Client: The target is a bacterial thiamine pyrophosphate enzyme TPP-binding domain-containing protein.

Target sequence: MISRIDAIEVIADHVAANDLIISTTGMISRELFVTQDRWANFYMLGSMGLASSFGLGLALLNPNQRVIVIEGDGSALMSMGTLALIASEAPSNLVHIVLDNESYESTGGQVTITRQIDLSQIAESSSYQHVERVEGGVQLERALERCNFTPGPHFILSKVGIEQVEDISRVTHIPIEIRDRFLSVVLKNPSA

Starting minibinder: MKKDSLYQLLKRSFFEALDAYARADEDDDSDSFVSFIFALSQFERVLELFRYFRDDDDLVDDFF

Co-folded model of the target and the binder:
């Protein structure tokens, strides 16, 4: 089982320059930042549970650009109702990635119910177009490659380890800079 | 409300959420991210309306 930051590295290696990434607040955003900061990255602020809704809305408003949501299992559990809405609206350009380590990182690693509940089965029952449950970098890489050949919404549940990288940098761009950079990429589509 | 009007409302709420996000830069307390979360909650409410307004509306392909 690969670490969460290793999974984020695999994801970053498989995004095109114009792909938009929405990352949930906290450590996932920090891990994405140190792995590959891009103008097309939007690092969420505040509480968990809103990244998938933001990504859905963006995918609907900007259908010519791929939108990738990266969140943890704790965040996804707070927004399970959004899975039904995503499936119903059927945004072909959405890739929804949940990095599941069966714990709440923001609360010091407390166990989540995902030891007992498989979010990929919930996404399947919600009628996502494609659902994959993967373990390890090779399976994750293959799942990301399949997203290039099939319309979304895609749900990818990647099982990851609970290992934390010590002394990981905070996102050093201030929110107005993050917004301005991100919006410049968004506003240049559909031609970008 | 027609679907086209709903997309305009979603677009407006998206930019309002981005404005609230950018304003978090001006405060050194937790209240600034609360404003962003409130704006996102309004954005989410607009998304929920999509369940109810699906008839005969044309999708705006170049919304941005």
């Amino acid at each position: 089982m690969i670490s969460r930051i290793d999974a984020i590295e695999v994801i970053a290696d498989h995004v095109a320059a114009n792909d938009l990434i929405i990352s949930t607040t906290g450590m996932i955003s920090r891990e994405l930042f140190v792995t590959q900061d891009r103008w097309a990255n939007f690092y969420m602020l505040g509480s968990m549970g809103l990244a998938s809704s933001f990504g859905l809305g963006l995918a609907l408003l900007n259908p010519n650009q791929r939108v990738i949501v990266i969140e943890g299992d704790g965040s996804a559990l707070m927004s399970m109702g959004t899975l039904a809405l995503i499936a119903s609206e059927a945004p072909s350009n959405l890739v929804h990635i949940v990095l599941d380590n069966e714990s709440y990182e923001s609360t010091g690693g407390q166990v989540t119910i995902t030891r007992q509940i498989d979010l990929s089965q919930i996404a399947e029952s919600s009628s996502y177009q494609h659902v994959e449950r993967v373990e390890g970098g090779v399976q994750l890489e293959r799942a990301l490659e399949r997203c290039n050949f099939t319309p979304g919404p895609h749900f990818i549940l990647s099982k990851v380890g609970i290992e934390q990288v010590e002394d990981i940098s905070r996102v050093t761009h201030i929110p107005i800079e993050i917004r301005d950079r991100f919006l410049s990429v968004v506003l240049k589509n559909p031609s970008a | 409300m027609k679907k086209d009007s709903l997309y305009q409302l979603l677009k407006r709420s998206f930019f309002e959420a981005l404005d609230a996000y950018a304003r978090a830069d001006e405060d050194d307390d937790s209240d600034s991210f609360v404003s962003f979360i409130f704006a996102l909650s309004q954005f989410e409410r607009v998304l929920e309306l999509f369940r109810y307004f699906r008839d005969d509306d044309d999708l705006v392909d170049d919304f941005f």

Consultant: All structures and binding outcomes here are computed predictions, not measurements.

Client: The first round changes the binder's E to S at position 26 and F to L at position 63. What happens?

Consultant: Predicted binding stays about the same, so the starting design stands. Both positions lie in loops. E26 has no stable contact, and serine only grazes target P175. Leucine gives up the contact F63 makes with target L61, which suggests that this contact is dispensable.

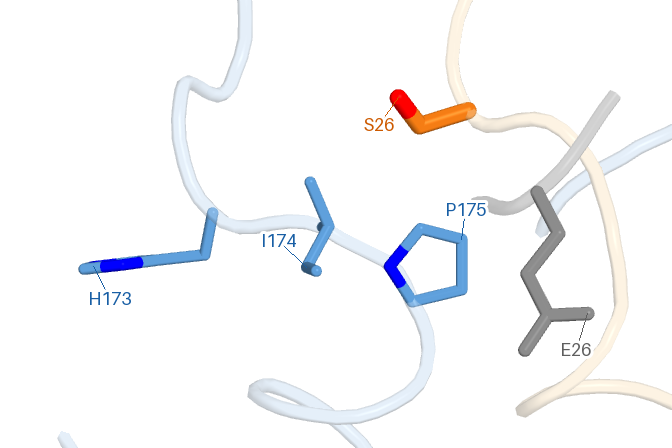
E to S at position 26 near target H173, I174 and P175, with the old side chain gray, the new one orange and target residues blue. Dashes in these pictures mark polar contacts in a single prediction; the text follows the consensus of the predictions, so the two can differ.

Client: What about A to I at position 22, in the first helix?

Consultant: It is predicted to impair binding severely. Alanine sits against target I176 and R179, whereas the isoleucine variant cannot be placed reliably. There is probably too little room for a bulky, branched side chain.

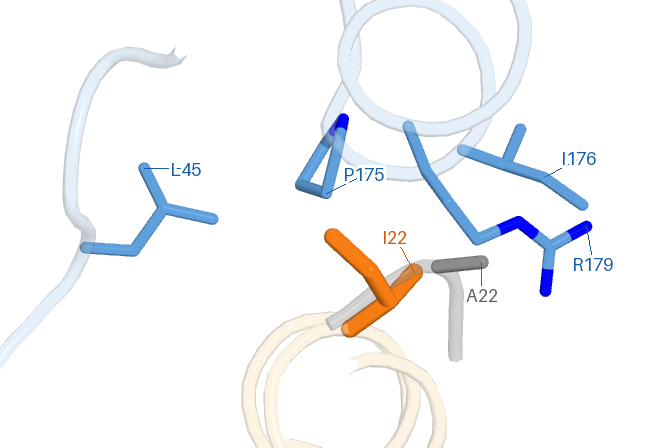
A to I at position 22, with target L45, P175, I176 and R179.

Client: And E to K at position 44, in the second helix?

Consultant: This is expected to help, and it becomes the best design so far. Glutamate hydrogen-bonds to target S53; lysine loses that bond but still rests against the serine, and binder I37 gains contact with target S47. The charge reversal may suit this surface, though the contacts don't explain why.

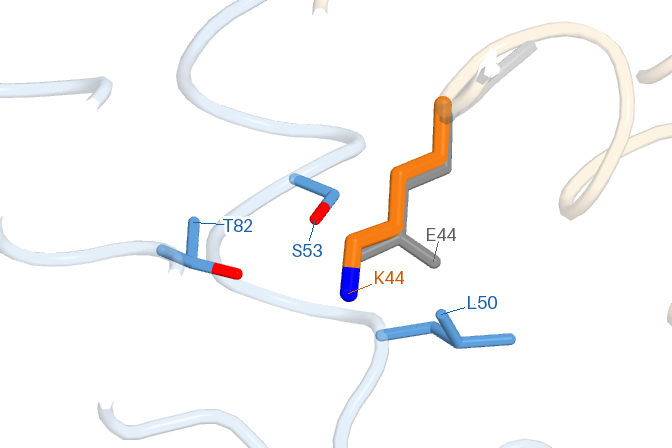
E to K at position 44, with target L50, S53 and T82.

Client: With K44 carried forward, how do Y to L at position 21 and A to G at position 22 fare?

Consultant: Together they are expected to hurt badly. Binder Y21 nestles among target F42, L45, P175 and I178 and hydrogen-bonds to the backbone of target Y43. The variant has no dependable bound structure. Leucine's side chain cannot make that bond, and glycine removes a packing methyl group and tends to loosen helices, so either could be responsible.

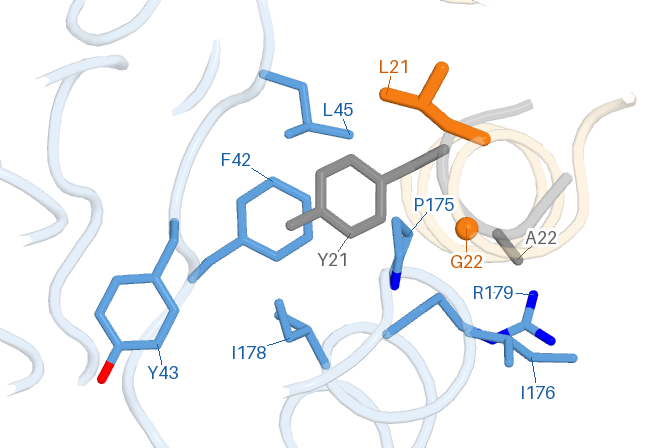
Y to L at position 21 and A to G at position 22, with target F42, Y43, L45, P175 and I176.

Client: Next come L to D at position 10 and L to F at position 40.

Consultant: The prediction is a large loss of binding. In the first helix, L10 touches target L61; in the second, L40 meets target L50 and F54. No convincing complex emerges after the replacements. Aspartate may bring charge onto a greasy surface, and phenylalanine may crowd its neighbors, but this round cannot separate the two.

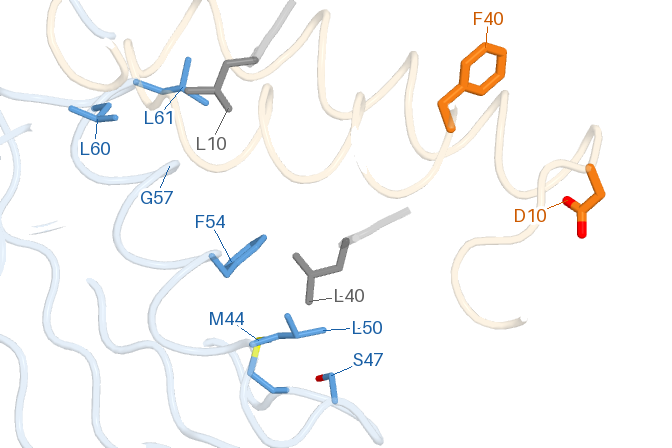
L to D at position 10 and L to F at position 40, with target L50, F54, L60 and L61.

Client: What of A to L at position 22 with R to E at position 54?

Consultant: That pair is predicted to impair binding greatly, leaving the binder's placement uncertain. Its loop residue R54 has no lasting contact in the best design so far, while A22 lies against target I176 and R179. Given the isoleucine result, crowding at position 22 is the likelier cause, although the charge change may contribute.

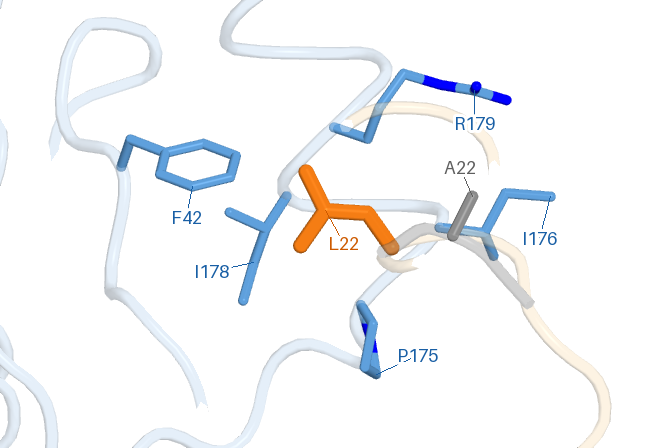
A to L at position 22, with target P175, I176 and R179.

Client: And E to D at position 16?

Consultant: No real change in binding is expected, and E16 stays. Neither side chain engages the target from this spot on the first helix, so shortening it while keeping its charge plausibly matters little.

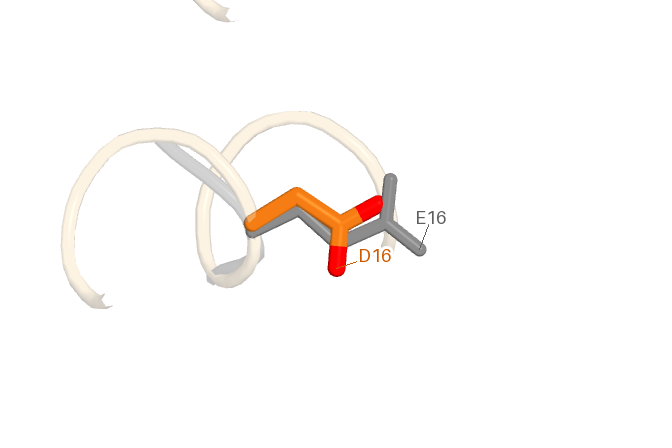
E to D at position 16, with no target residue close enough to draw.

Client: How about S to G at position 32?

Consultant: Predicted binding holds level, so the replacement is not kept. Neither residue makes a steady contact from this second-helix position. Binder L10 and F50 both pick up target L60, without evident benefit.

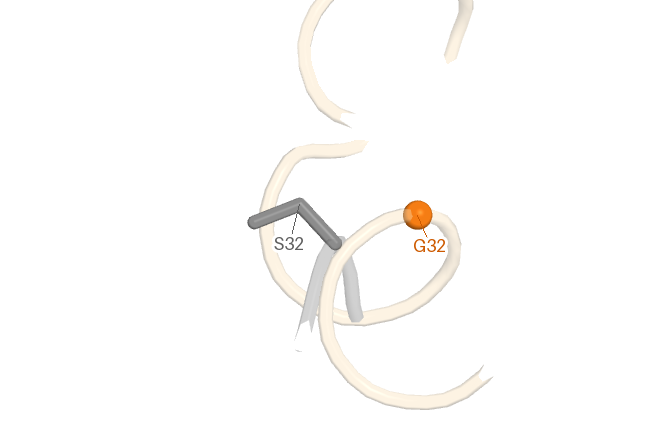
S to G at position 32, with no target residue within drawing range.

Client: Suppose F goes to L at position 43 and R to K at position 51.

Consultant: The pair is expected neither to help nor to hurt, and is left behind. On the second helix, F43 covers target F54 and G57, and leucine retains only F54. R51 brushes target L85 and E89, lysine just E89. Elsewhere, binder Y7 loses target L60, while binder L10, L18 and L40 gain contacts, which may compensate for the smaller side chain.

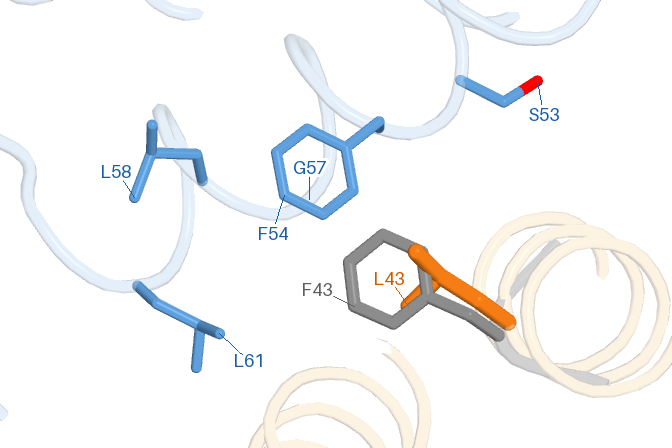
F to L at position 43, with target S53, F54 and G57.

Client: What follows from Y to W at position 21 and R to F at position 51?

Consultant: Binding is predicted to suffer heavily, with no trustworthy arrangement of the complex. R51 only skims the target, so suspicion falls on position 21. Tryptophan is larger than tyrosine and lacks its hydroxyl, and may fit poorly between target F42, L45 and P175. Neither replacement is tested alone, however.

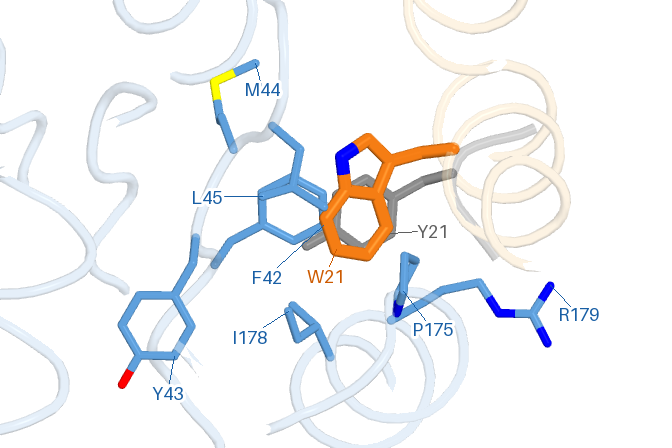
Y to W at position 21, with target F42, Y43, L45, P175 and I178.

Client: And F to V at position 33 with F to L at position 43?

Consultant: These are expected to hurt a great deal. F33, in the second helix, lies on target L45 and G46, and F43 on target F54 and G57; the variant finds no clear way to sit. Since leucine at 43 is tolerated in another pairing, the trouble may be the small valine, or shrinking both side chains at once.

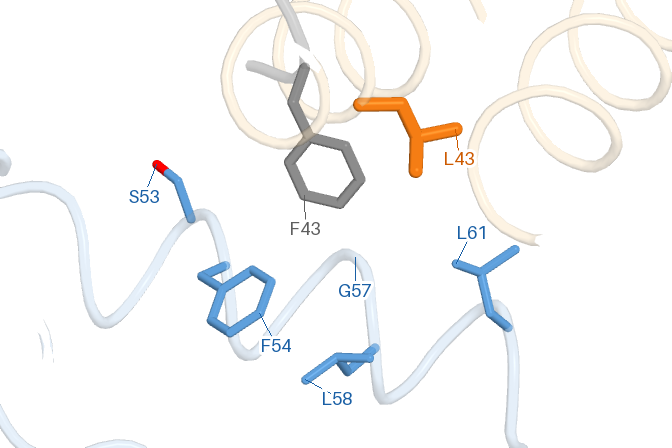
F to L at position 43, with target F54, G57, L58 and L61.

Client: What does F to Y at position 14 do?

Consultant: It is predicted to impair binding sharply. From the first helix, F14 presses into target F54, L58 and L61, and with tyrosine the bound structure becomes unreliable. The only addition is a hydroxyl, which probably lacks either room or a hydrogen-bond partner in this hydrophobic patch.

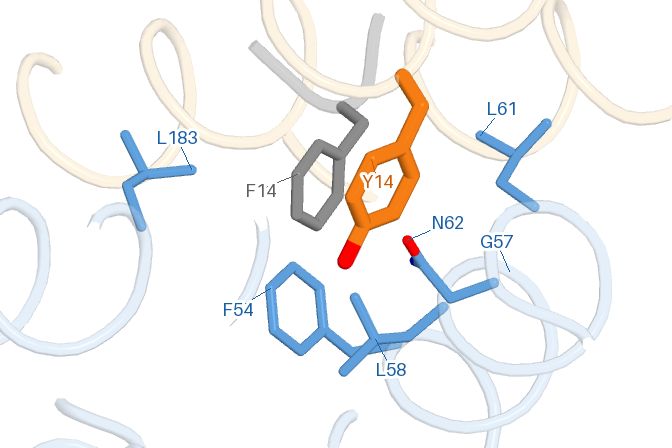
F to Y at position 14, with target F54, L58, L61 and N62.

Client: Now take F to I at position 33 and S to R at position 41.

Consultant: The pair is predicted to improve binding, and both join K44 in the best design so far. Isoleucine loses target L45 and only grazes G46. Arginine reaches lightly from the second helix to target S47 and L50, where serine has no stable contact. Binder I37 also shifts from target S47 to L50. Neither replacement can take sole credit, but a ring at 33 is evidently not essential here.

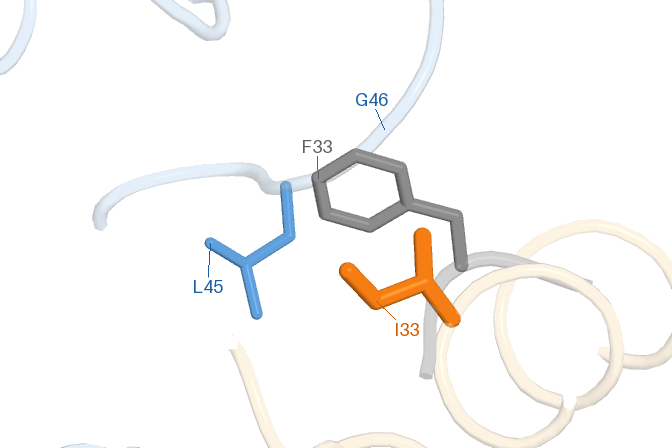
F to I at position 33, with target L45 and G46.

Client: On that design, what about E to F at position 48?

Consultant: This is expected to hurt substantially. Old and new side chains alike just brush target L85 from the second helix. Elsewhere, binder K3 loses its salt bridge to target E89, binder I37 loses target L50, and binder Y7 moves from target L60 to L61. The binder may be settling differently, but the local contact doesn't explain so large a drop.

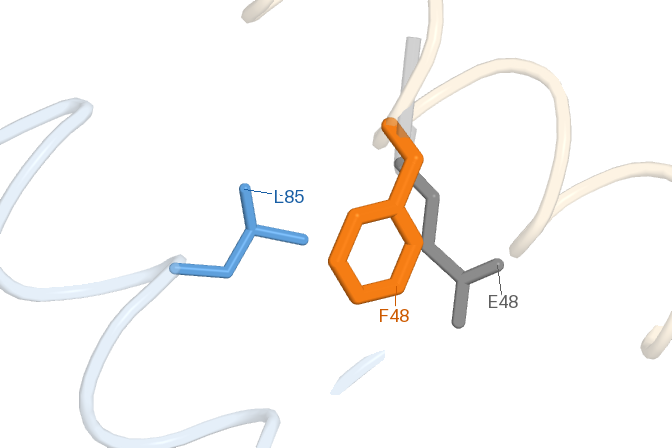
E to F at position 48, beside target L85.

Client: How do F to V at position 14 and R to K at position 51 compare?

Consultant: They are predicted to impair binding. Valine keeps target L61 but no longer reaches F54 or L58, and lysine loses arginine's faint touch on target E89. An underfilled hydrophobic patch seems the likelier cause, since lysine at 51 also appears in a neutral round.

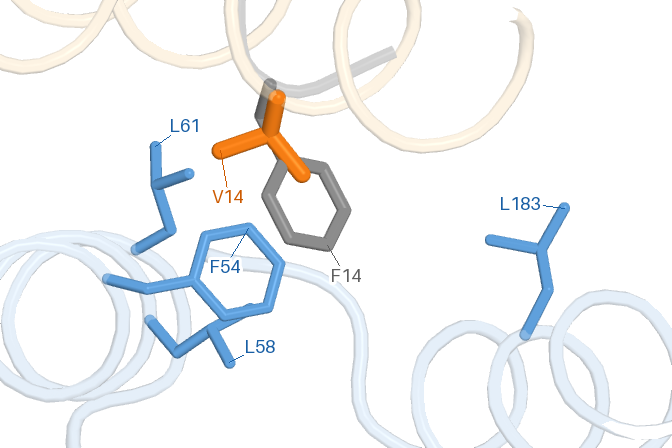
F to V at position 14, with target F54, L58, L61 and L183.

Client: And L to F at position 18, in the first helix?

Consultant: Weaker binding is expected. Leucine contacts target F42, R179 and L183; phenylalanine keeps them and adds target F54 and F182. The contacts alone don't account for the loss, though the ring may strain a snug fit. Touching more of the target need not mean fitting it better.

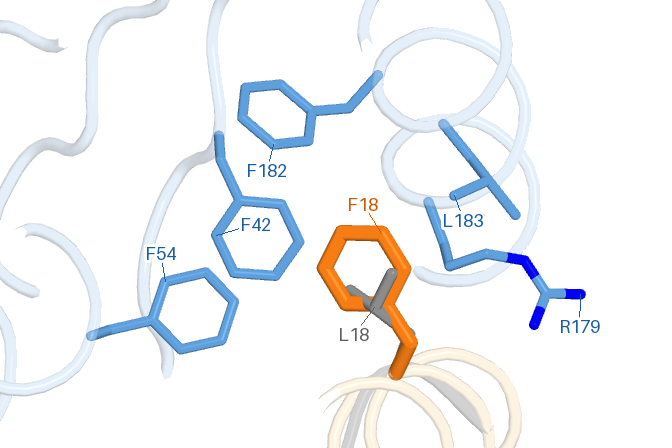
L to F at position 18, with target F42, F54, R179, F182 and L183.

Client: What about E to G at position 26?

Consultant: It leaves predicted binding essentially unchanged, and E26 remains. In this design the loop glutamate leans on target L45, whereas glycine just skims target P175. As with serine earlier, the position seems forgiving.

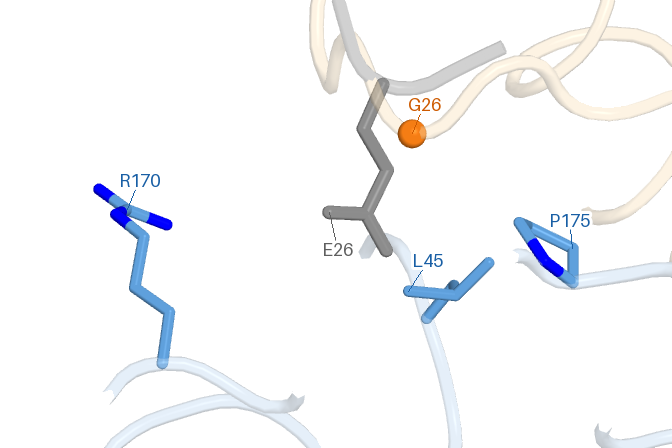
E to G at position 26, with target L45, R170 and P175.

Client: And Y to R at position 7 with L to T at position 10?

Consultant: These first-helix replacements are predicted to impair binding markedly. Y7 rests on target L60, but arginine finds no steady partner. Threonine keeps leucine's contact with target L61 and loses G57. The salt bridge from binder K3 to target E89 also goes. New hydrogen bonds, from binder K44 and R54 to target T82 and the S88 backbone respectively, apparently cannot make up for the lost packing.

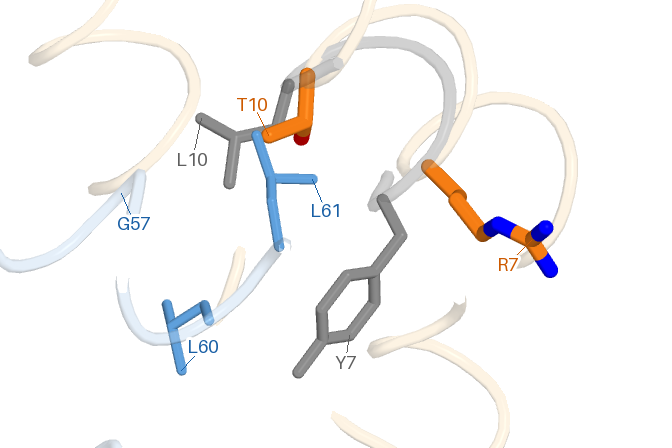
Y to R at position 7 and L to T at position 10, with target G57, L60 and L61.

Client: Which design comes out best overall?

Consultant: The one carrying E to K at position 44, F to I at position 33 and S to R at position 41. It is predicted to bind better than the start, with a confidently modelled interface.

Its sequence: MKKDSLYQLLKRSFFEALDAYARADEDDDSDSIVSFIFALRQFKRVLELFRYFRDDDDLVDDFF

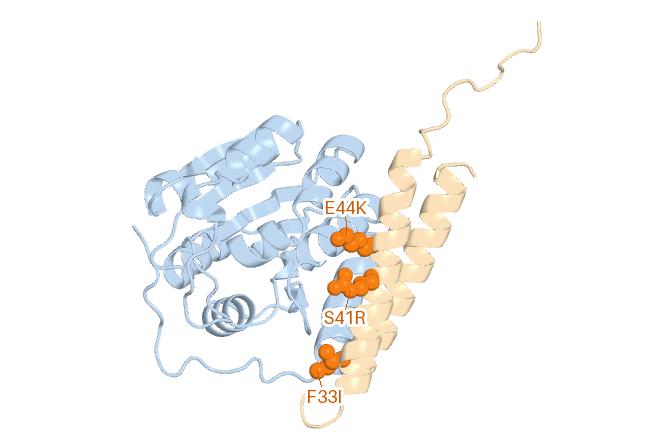
The whole final complex, with the target pale blue, the binder pale orange and side chains that differ from the start as orange spheres.

Client: So what does this target want from a binder?

Consultant: The predictions favor two helices presenting a closely fitted hydrophobic face. On the first, they favor phenylalanine at 14 against target F54, L58 and L61, leucine at 18, and a small alanine at 22 beside target I176 and R179. Paired replacements also support keeping tyrosine at 21, with its bond to the target backbone, and Y7 and L10 against target L60 and L61.

On the second helix, binder F36, I37, L40, F43, L47 and F50 supply the packing. The predicted gains lie alongside them: lysine at 44, and isoleucine at 33 together with arginine at 41. Binder positions 16, 26 and 32 tolerate the replacements tried, without gain.

The predictions argue against extra bulk at 18 or 22, a hydroxyl at 14 and phenylalanine at 48. Less directly, they also discourage shrinking 14 or putting charged or small polar side chains at 7 and 10.